Nanobody design against a Bacteroidota Uma2 family endonuclease

The target was a Uma2 family endonuclease from Bacteroidota, possibly a single domain of it: MDILQKSLTYQAFREMEFEEGDNFWYEIINGKLVQKETPNLYHQAVLGEIVFRLGKFVKYNHLGKILYAPLDVVLEKENMYHPDIFFIKKERFFIIDDKEKVVLGAPDLAIEILSKSTAGDDKGEKKDNYEKFGVREYWLVDPIRKSFEIYNLINDRFKLTSYLEEAGTLKSTLLKGFEMDIEEVFSDAEF

The starting nanobody, numbered sequentially like the target, was: EVQLVESGGGLVQAGGSLRLSCAASGFKSKIPFMTWYRQAPGKEREWVAAIDLVGLEFYADSVKGRFTISRDNSKNTVYLQMNSLKPEDTAVYYCNVEDTANTDLDFGYWGQGTQVTVSS

This is the structural model for those sequences.
């Protein structure tokens, strides 16, 4: 399967057959098909706590929609990702194609919660492409270090604008007025 | 200083064509989306088409198949080719641009608009 000789496009990916019909475990990173492992329970619990807090803020302020994986997000024809959490402002809802069950274009906010199998891509090629294709704010969340890294797109480059580890109040530059206590997020995610 | 200048509007008979342009200047960063809106007298402004940084095109149902959006990144210019025009396409057409230098969700830049009038 890795031996296609050519870069894989999203169109070609849609034509592939998958065992059990579960194509949700794949991404396309710079034309290469990448299989993701199932996230562990704590990863999903952290995801849930972040979605709850962001979703409440976004809904209360009528800003747009918080969505989460699995969902195909196509930045361009050779790059399709499943961001753990992402935000699309209401003025950009036209990138959502419900018939084809795909988002066609960069979300305004993307959040990746690191796992052993994904951390290299989330900090490397995926981060570079989120920057290149215009994601306004990018979060890297490390559930082992209990840290949040926030990058904002400033003059076409991601700049680290906030780093918190173990404790502190996270503030989003993109979502003005949003605050979240990171210690509370990681604590509430415990079983 | 950021400026948006629309041009290419005018009077045309039904079935005719027009090509609108919007030249964007004063931006220091890439423009992720360039968007066309229109507003007919007495109606709310409505979205028409958008094009992103990599050239993905999006259209409102009412114009799909008749209008084509494009952009020239070397000139920071967006175009709207309007074919098979109908009287209901009569409106002031506005371009809207956001850039990455502004982190607020509500910010964007608007042109002054260009009038399109389609006679029956």

All structures and effects on binding described here came from computation, not experiment.

The first variant carried T103A in the binder's CDR3, where the threonine had packed against target T173. Predicted affinity was essentially unchanged, and the starting design remained the running best. The alanine could not be placed reliably, so its contacts were unknown.

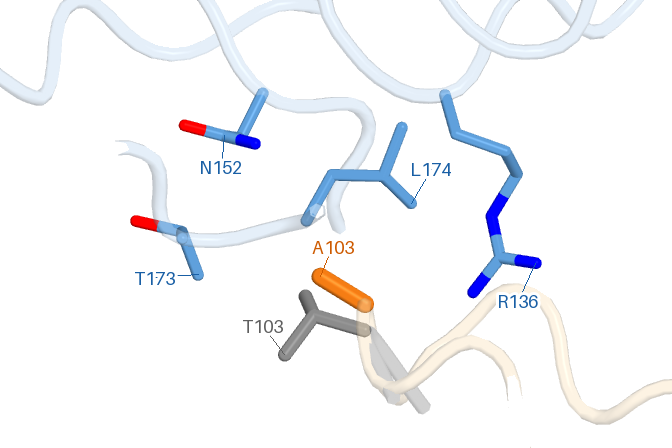
T103A near target R136, N152, T173 and L174, with the old side chain gray, the new one orange and target residues blue. Throughout, dashed lines are the polar contacts of just the one model drawn; the text follows the consensus of the predictions, so the two can differ.

D99E and T100P came together in CDR3. D99 had only grazed target R136, while T100 lay against L153 and hydrogen-bonded to D156. The pair underperformed in silico. Its modelled pose was uncertain, but proline lacks both a hydroxyl and a backbone NH, so lost hydrogen bonding was one possible cause.

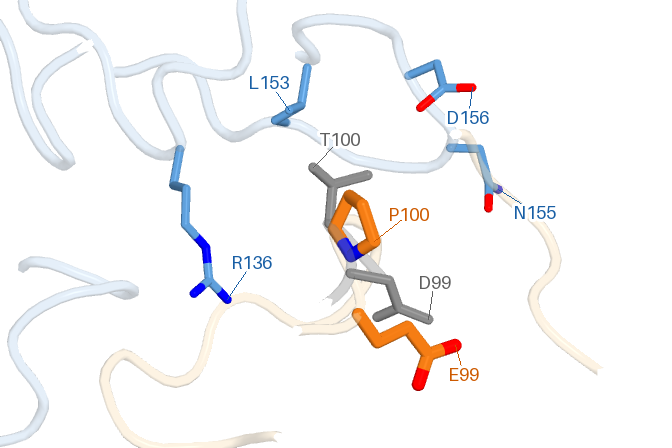
T100P and D99E with target R136, L153, N155 and D156.

S29G in CDR1 was paired with L105V in CDR3. S29 had touched target N155, and L105 had nestled among target L63, F87, K89 and L174. Predicted affinity fell. No dependable pose emerged; the shorter valine may have underfilled that largely hydrophobic pocket, though the glycine could also have contributed.

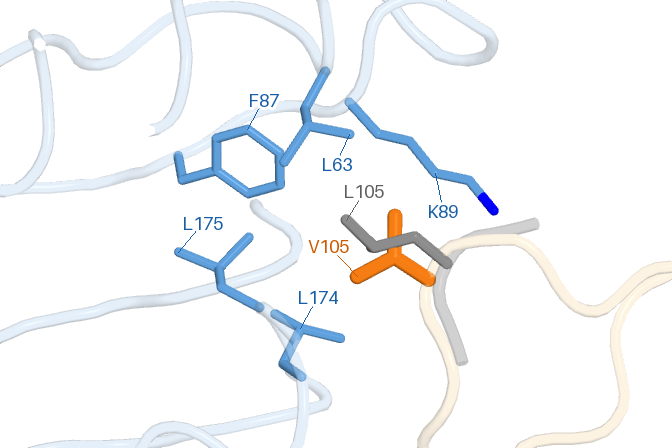
L105V with target L63, F87, K89 and L174.

T103R replaced the threonine resting on target T173. It was predicted to destabilize the complex. The arginine's position was unresolved, but since alanine had been tolerated, added bulk or charge seemed a likelier cause than losing threonine.

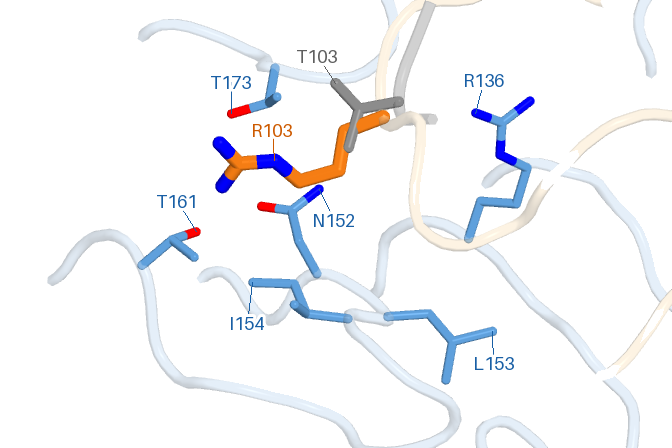
T103R with target R136, I154 and T173.

N102F changed a CDR3 residue whose backbone hydrogen-bonded to target R136. This variant underperformed the starting design in silico. A large ring may have been hard to accommodate in this part of the loop, although the structure was too uncertain to show it.

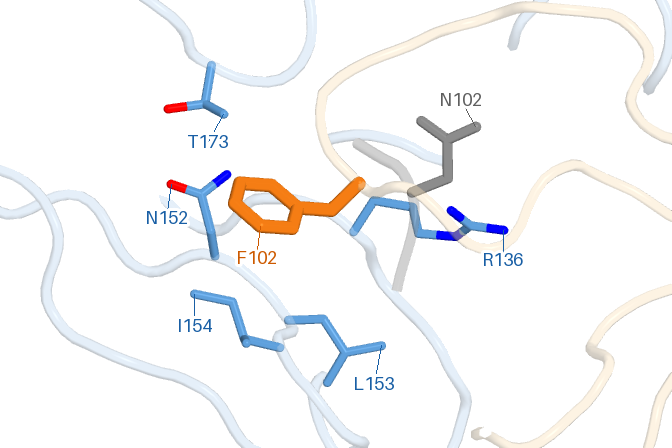
N102F with target R136, N152 and I154.

P32L replaced a CDR1 proline that had no consistent contact with the target. Predicted affinity rose sharply, and the variant became the running best. L32 packed on target G134. Elsewhere, binder L53 gained contact with target F133, and binder T100 now lay against target N155, with a hydrogen bond between their backbones. Leucine probably filled the room beside the glycine, and removing the rigid proline may have let neighboring loops settle closer.

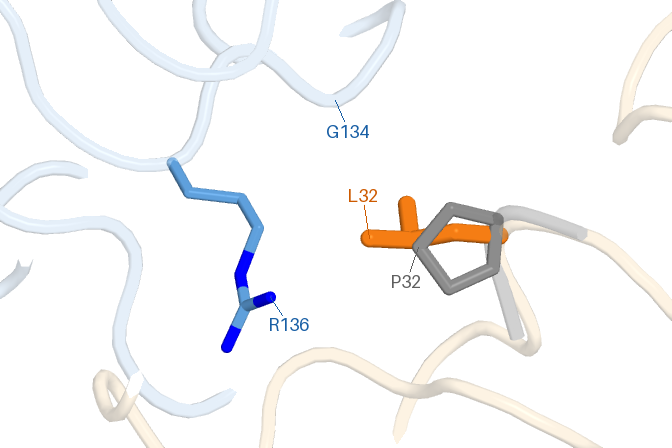
P32L with target G134 and R136.

S29T was combined with A101K in CDR3. S29 had packed on target N155, which A101 only brushed. Together they were predicted to stabilize the complex, and both were carried forward. T29 reached target D156 as well as N155, K101 still hardly met N155, and binder T100 lost its packing there. Threonine's extra methyl group may have improved the fit, but neither replacement was tested alone.

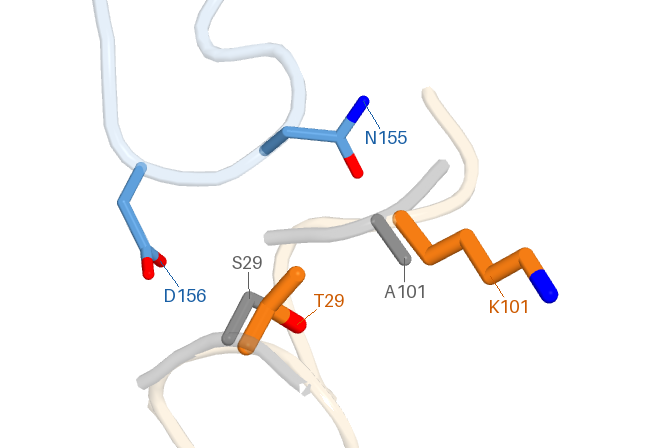
S29T and A101K with target N155 and D156.

L53N altered the CDR2 leucine lying against target F133. Predicted affinity dropped below that of the running best. N53 made only glancing contact with target K132 and F133, and binder K30 stopped packing on target D156. A polar amide was probably a poorer partner than leucine for the aromatic ring.

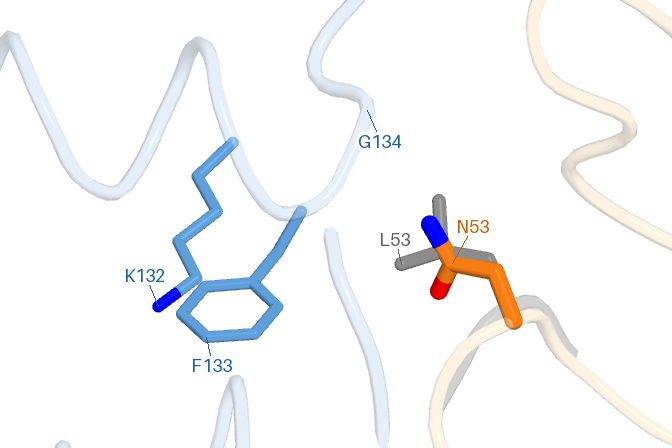
L53N with target K132, F133 and G134.

A50I replaced a CDR2 alanine that packed on target F94. The variant was predicted to destabilize the complex severely. I50 still touched F94, while binder T103, over in CDR3, shifted from target I154 to N152. Binder F33, W47 and F58 had also surrounded F94 from the start, so the branched side chain may have crowded the site and nudged the nanobody out of position.

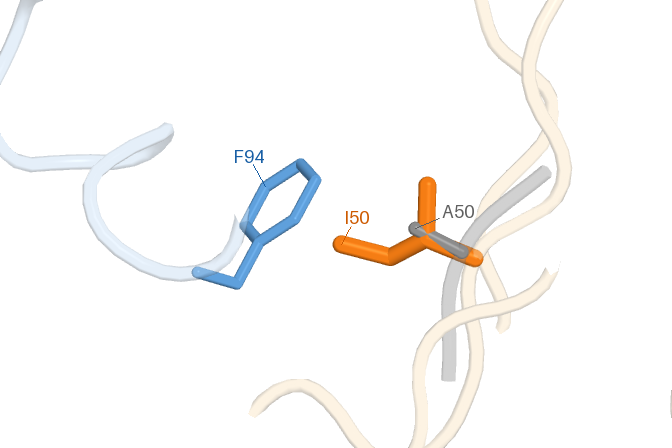
A50I with target F94.

K30A shortened a CDR1 lysine that hydrogen-bonded to the backbone of target K132, packed on D156 and bonded to D156 through its own backbone. Predicted affinity fell steeply. A30 retained only that last bond. The loss suggested that lysine's length and terminal amine were needed to bridge the two target residues.

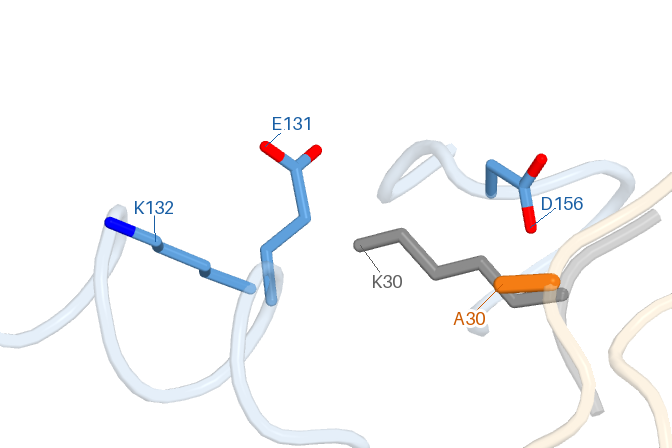
K30A with target E131, K132 and D156.

L53N was next combined with T100S. L53 had rested on target F133, while T100 had packed on L153 and D156 and hydrogen-bonded to N155 and D156. The combination underperformed in silico. S100 preserved much the same network, whereas N53 again scarcely reached target K132 and F133, and binder K30 again lost its packing on D156. L53N could have explained the decline alone, leaving serine's effect unclear.

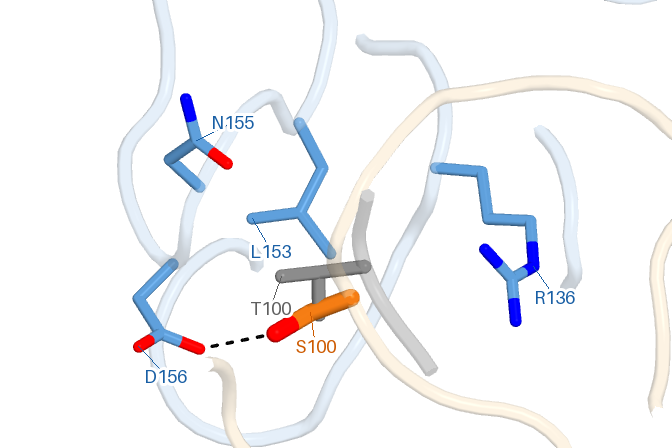
T100S with target L153, N155 and D156.

K28T in CDR1 and E57T in CDR2 changed two residues without lasting target contacts. Predicted affinity held about level, and the running best was retained. Neither threonine engaged the target, consistent with both positions lying outside the interface.

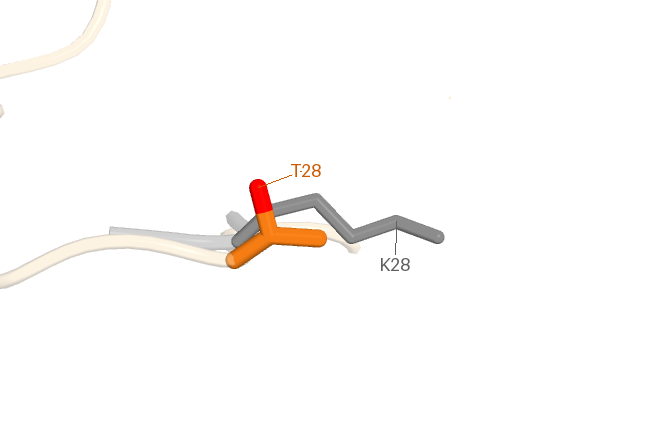
K28T, with no target residue near enough to draw.

D52N in CDR2 was paired with N102G. D52 had made no regular target contact, and N102 had bonded to target R136 through its backbone. Predicted affinity rose, making this the running best. N52 lightly touched target G105, and G102 kept the backbone bond. Binder E98 added a salt bridge to target R92, and binder T100 regained its packing on N155. Glycine's flexibility may have helped CDR3 settle, in keeping with the poor showing of phenylalanine there, but removing the charge at binder position 52 could equally have mattered.

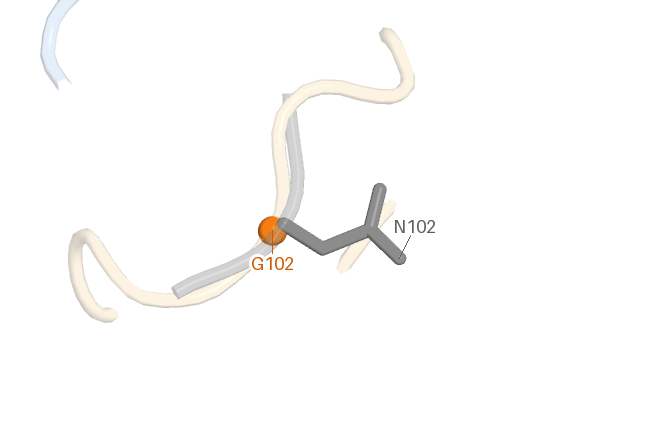
N102G, with no target residue close enough to be shown.

L56P in CDR2 came with T103A. L56 had packed on target L104, and T103 on target I154 and T173. The pair was predicted to destabilize the complex. P56 still met L104, but A103 touched only I154. The backbones of binder D99 and L105 gained hydrogen bonds to target R136 and L174, respectively, while the salt bridge from binder E98 to target R92 disappeared. Proline may have strained CDR2, or alanine, though neutral in the starting design, may have been costly here.

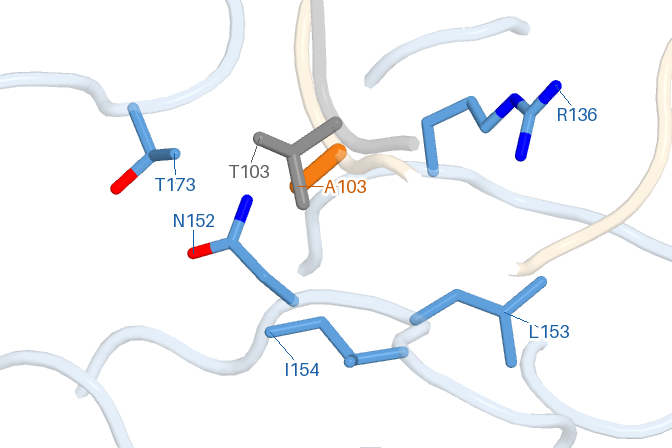
T103A with target R136, I154 and T173.

F58Y in CDR2 was also tested with T103A. F58 had packed against target F94, I95 and L104, and T103 against I154 and T173. This variant underperformed the running best in silico. Y58 kept F94 and I95 but traded packing on L104 for a hydrogen bond to its backbone, and A103 again lost T173. Binder L32 and D99 gained contacts with target R136. The new bonds may not have repaid the lost packing, though the two replacements could not be separated.

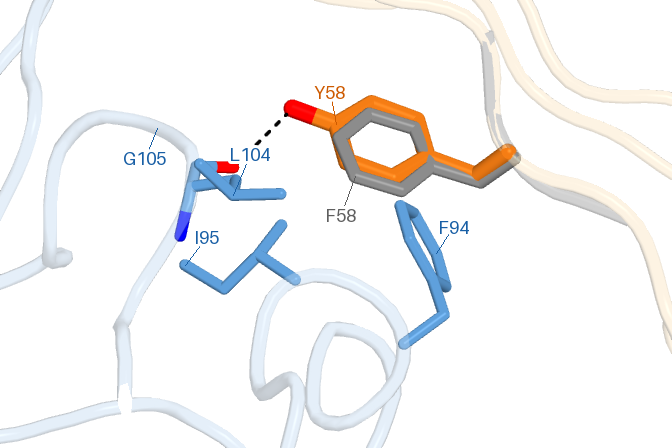
F58Y with target F94, I95 and L104.

T100D and D104E both fell in CDR3. T100 had packed on target L153, N155 and D156 and hydrogen-bonded to the latter two, while D104 formed a salt bridge with target K176. Predicted affinity fell sharply. E104 kept the salt bridge. D100 retained bonds to the target backbone but put a negative charge beside the D156 carboxylate, and binder T29 and K30 each lost a contact with D156. Charge repulsion was the likeliest cause, although T100D was not tested alone.

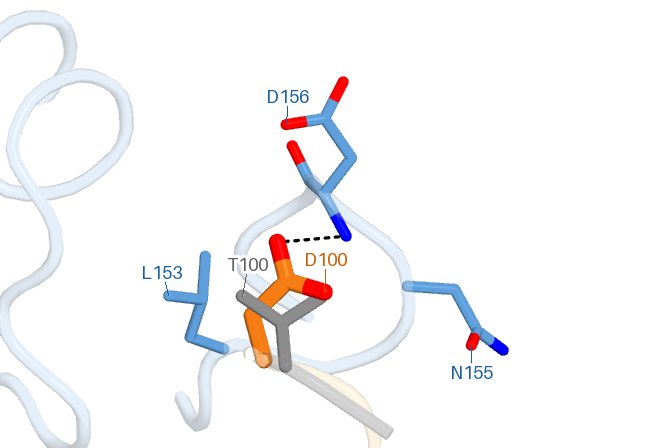
T100D with target L153, N155 and D156.

The best design overall carried S29T, P32L, D52N, A101K and N102G. It far outperformed the starting nanobody in silico, and its interface was modelled with confidence.

Its sequence was: EVQLVESGGGLVQAGGSLRLSCAASGFKTKILFMTWYRQAPGKEREWVAAINLVGLEFYADSVKGRFTISRDNSKNTVYLQMNSLKPEDTAVYYCNVEDTKGTDLDFGYWGQGTQVTVSS

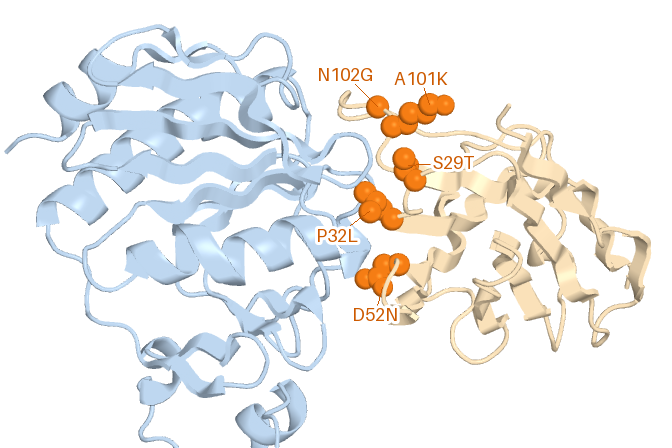
The final complex, with the target pale blue, the binder pale orange and side chains that differ from the start as orange spheres.

The predictions favored nonpolar cover for the target's hydrophobic patches: binder F33, W47, F58 and a small A50 around target F94, binder L53 and V54 on F133, L56 on L104, and L105 in the pocket of L63, F87 and L174. Leucine at binder position 32, against target G134, gave the clearest single gain. Around target N155 and D156, the favored arrangement was binder T29, a long K30 reaching the K132 backbone, and an uncharged, hydrogen-bonding T100. Acidic binder E98 and D104 paired with target K89 and R92, and with K176, respectively, while the backbone of a small G102 bonded to target R136. The predictions argued against shortening binder K30, putting polar asparagine at 53, or adding bulk at 50, 102 or 103. On the evidence of paired replacements only, they also disfavored aspartate at binder position 100, proline at 56 or 100, tyrosine at 58 and valine at 105.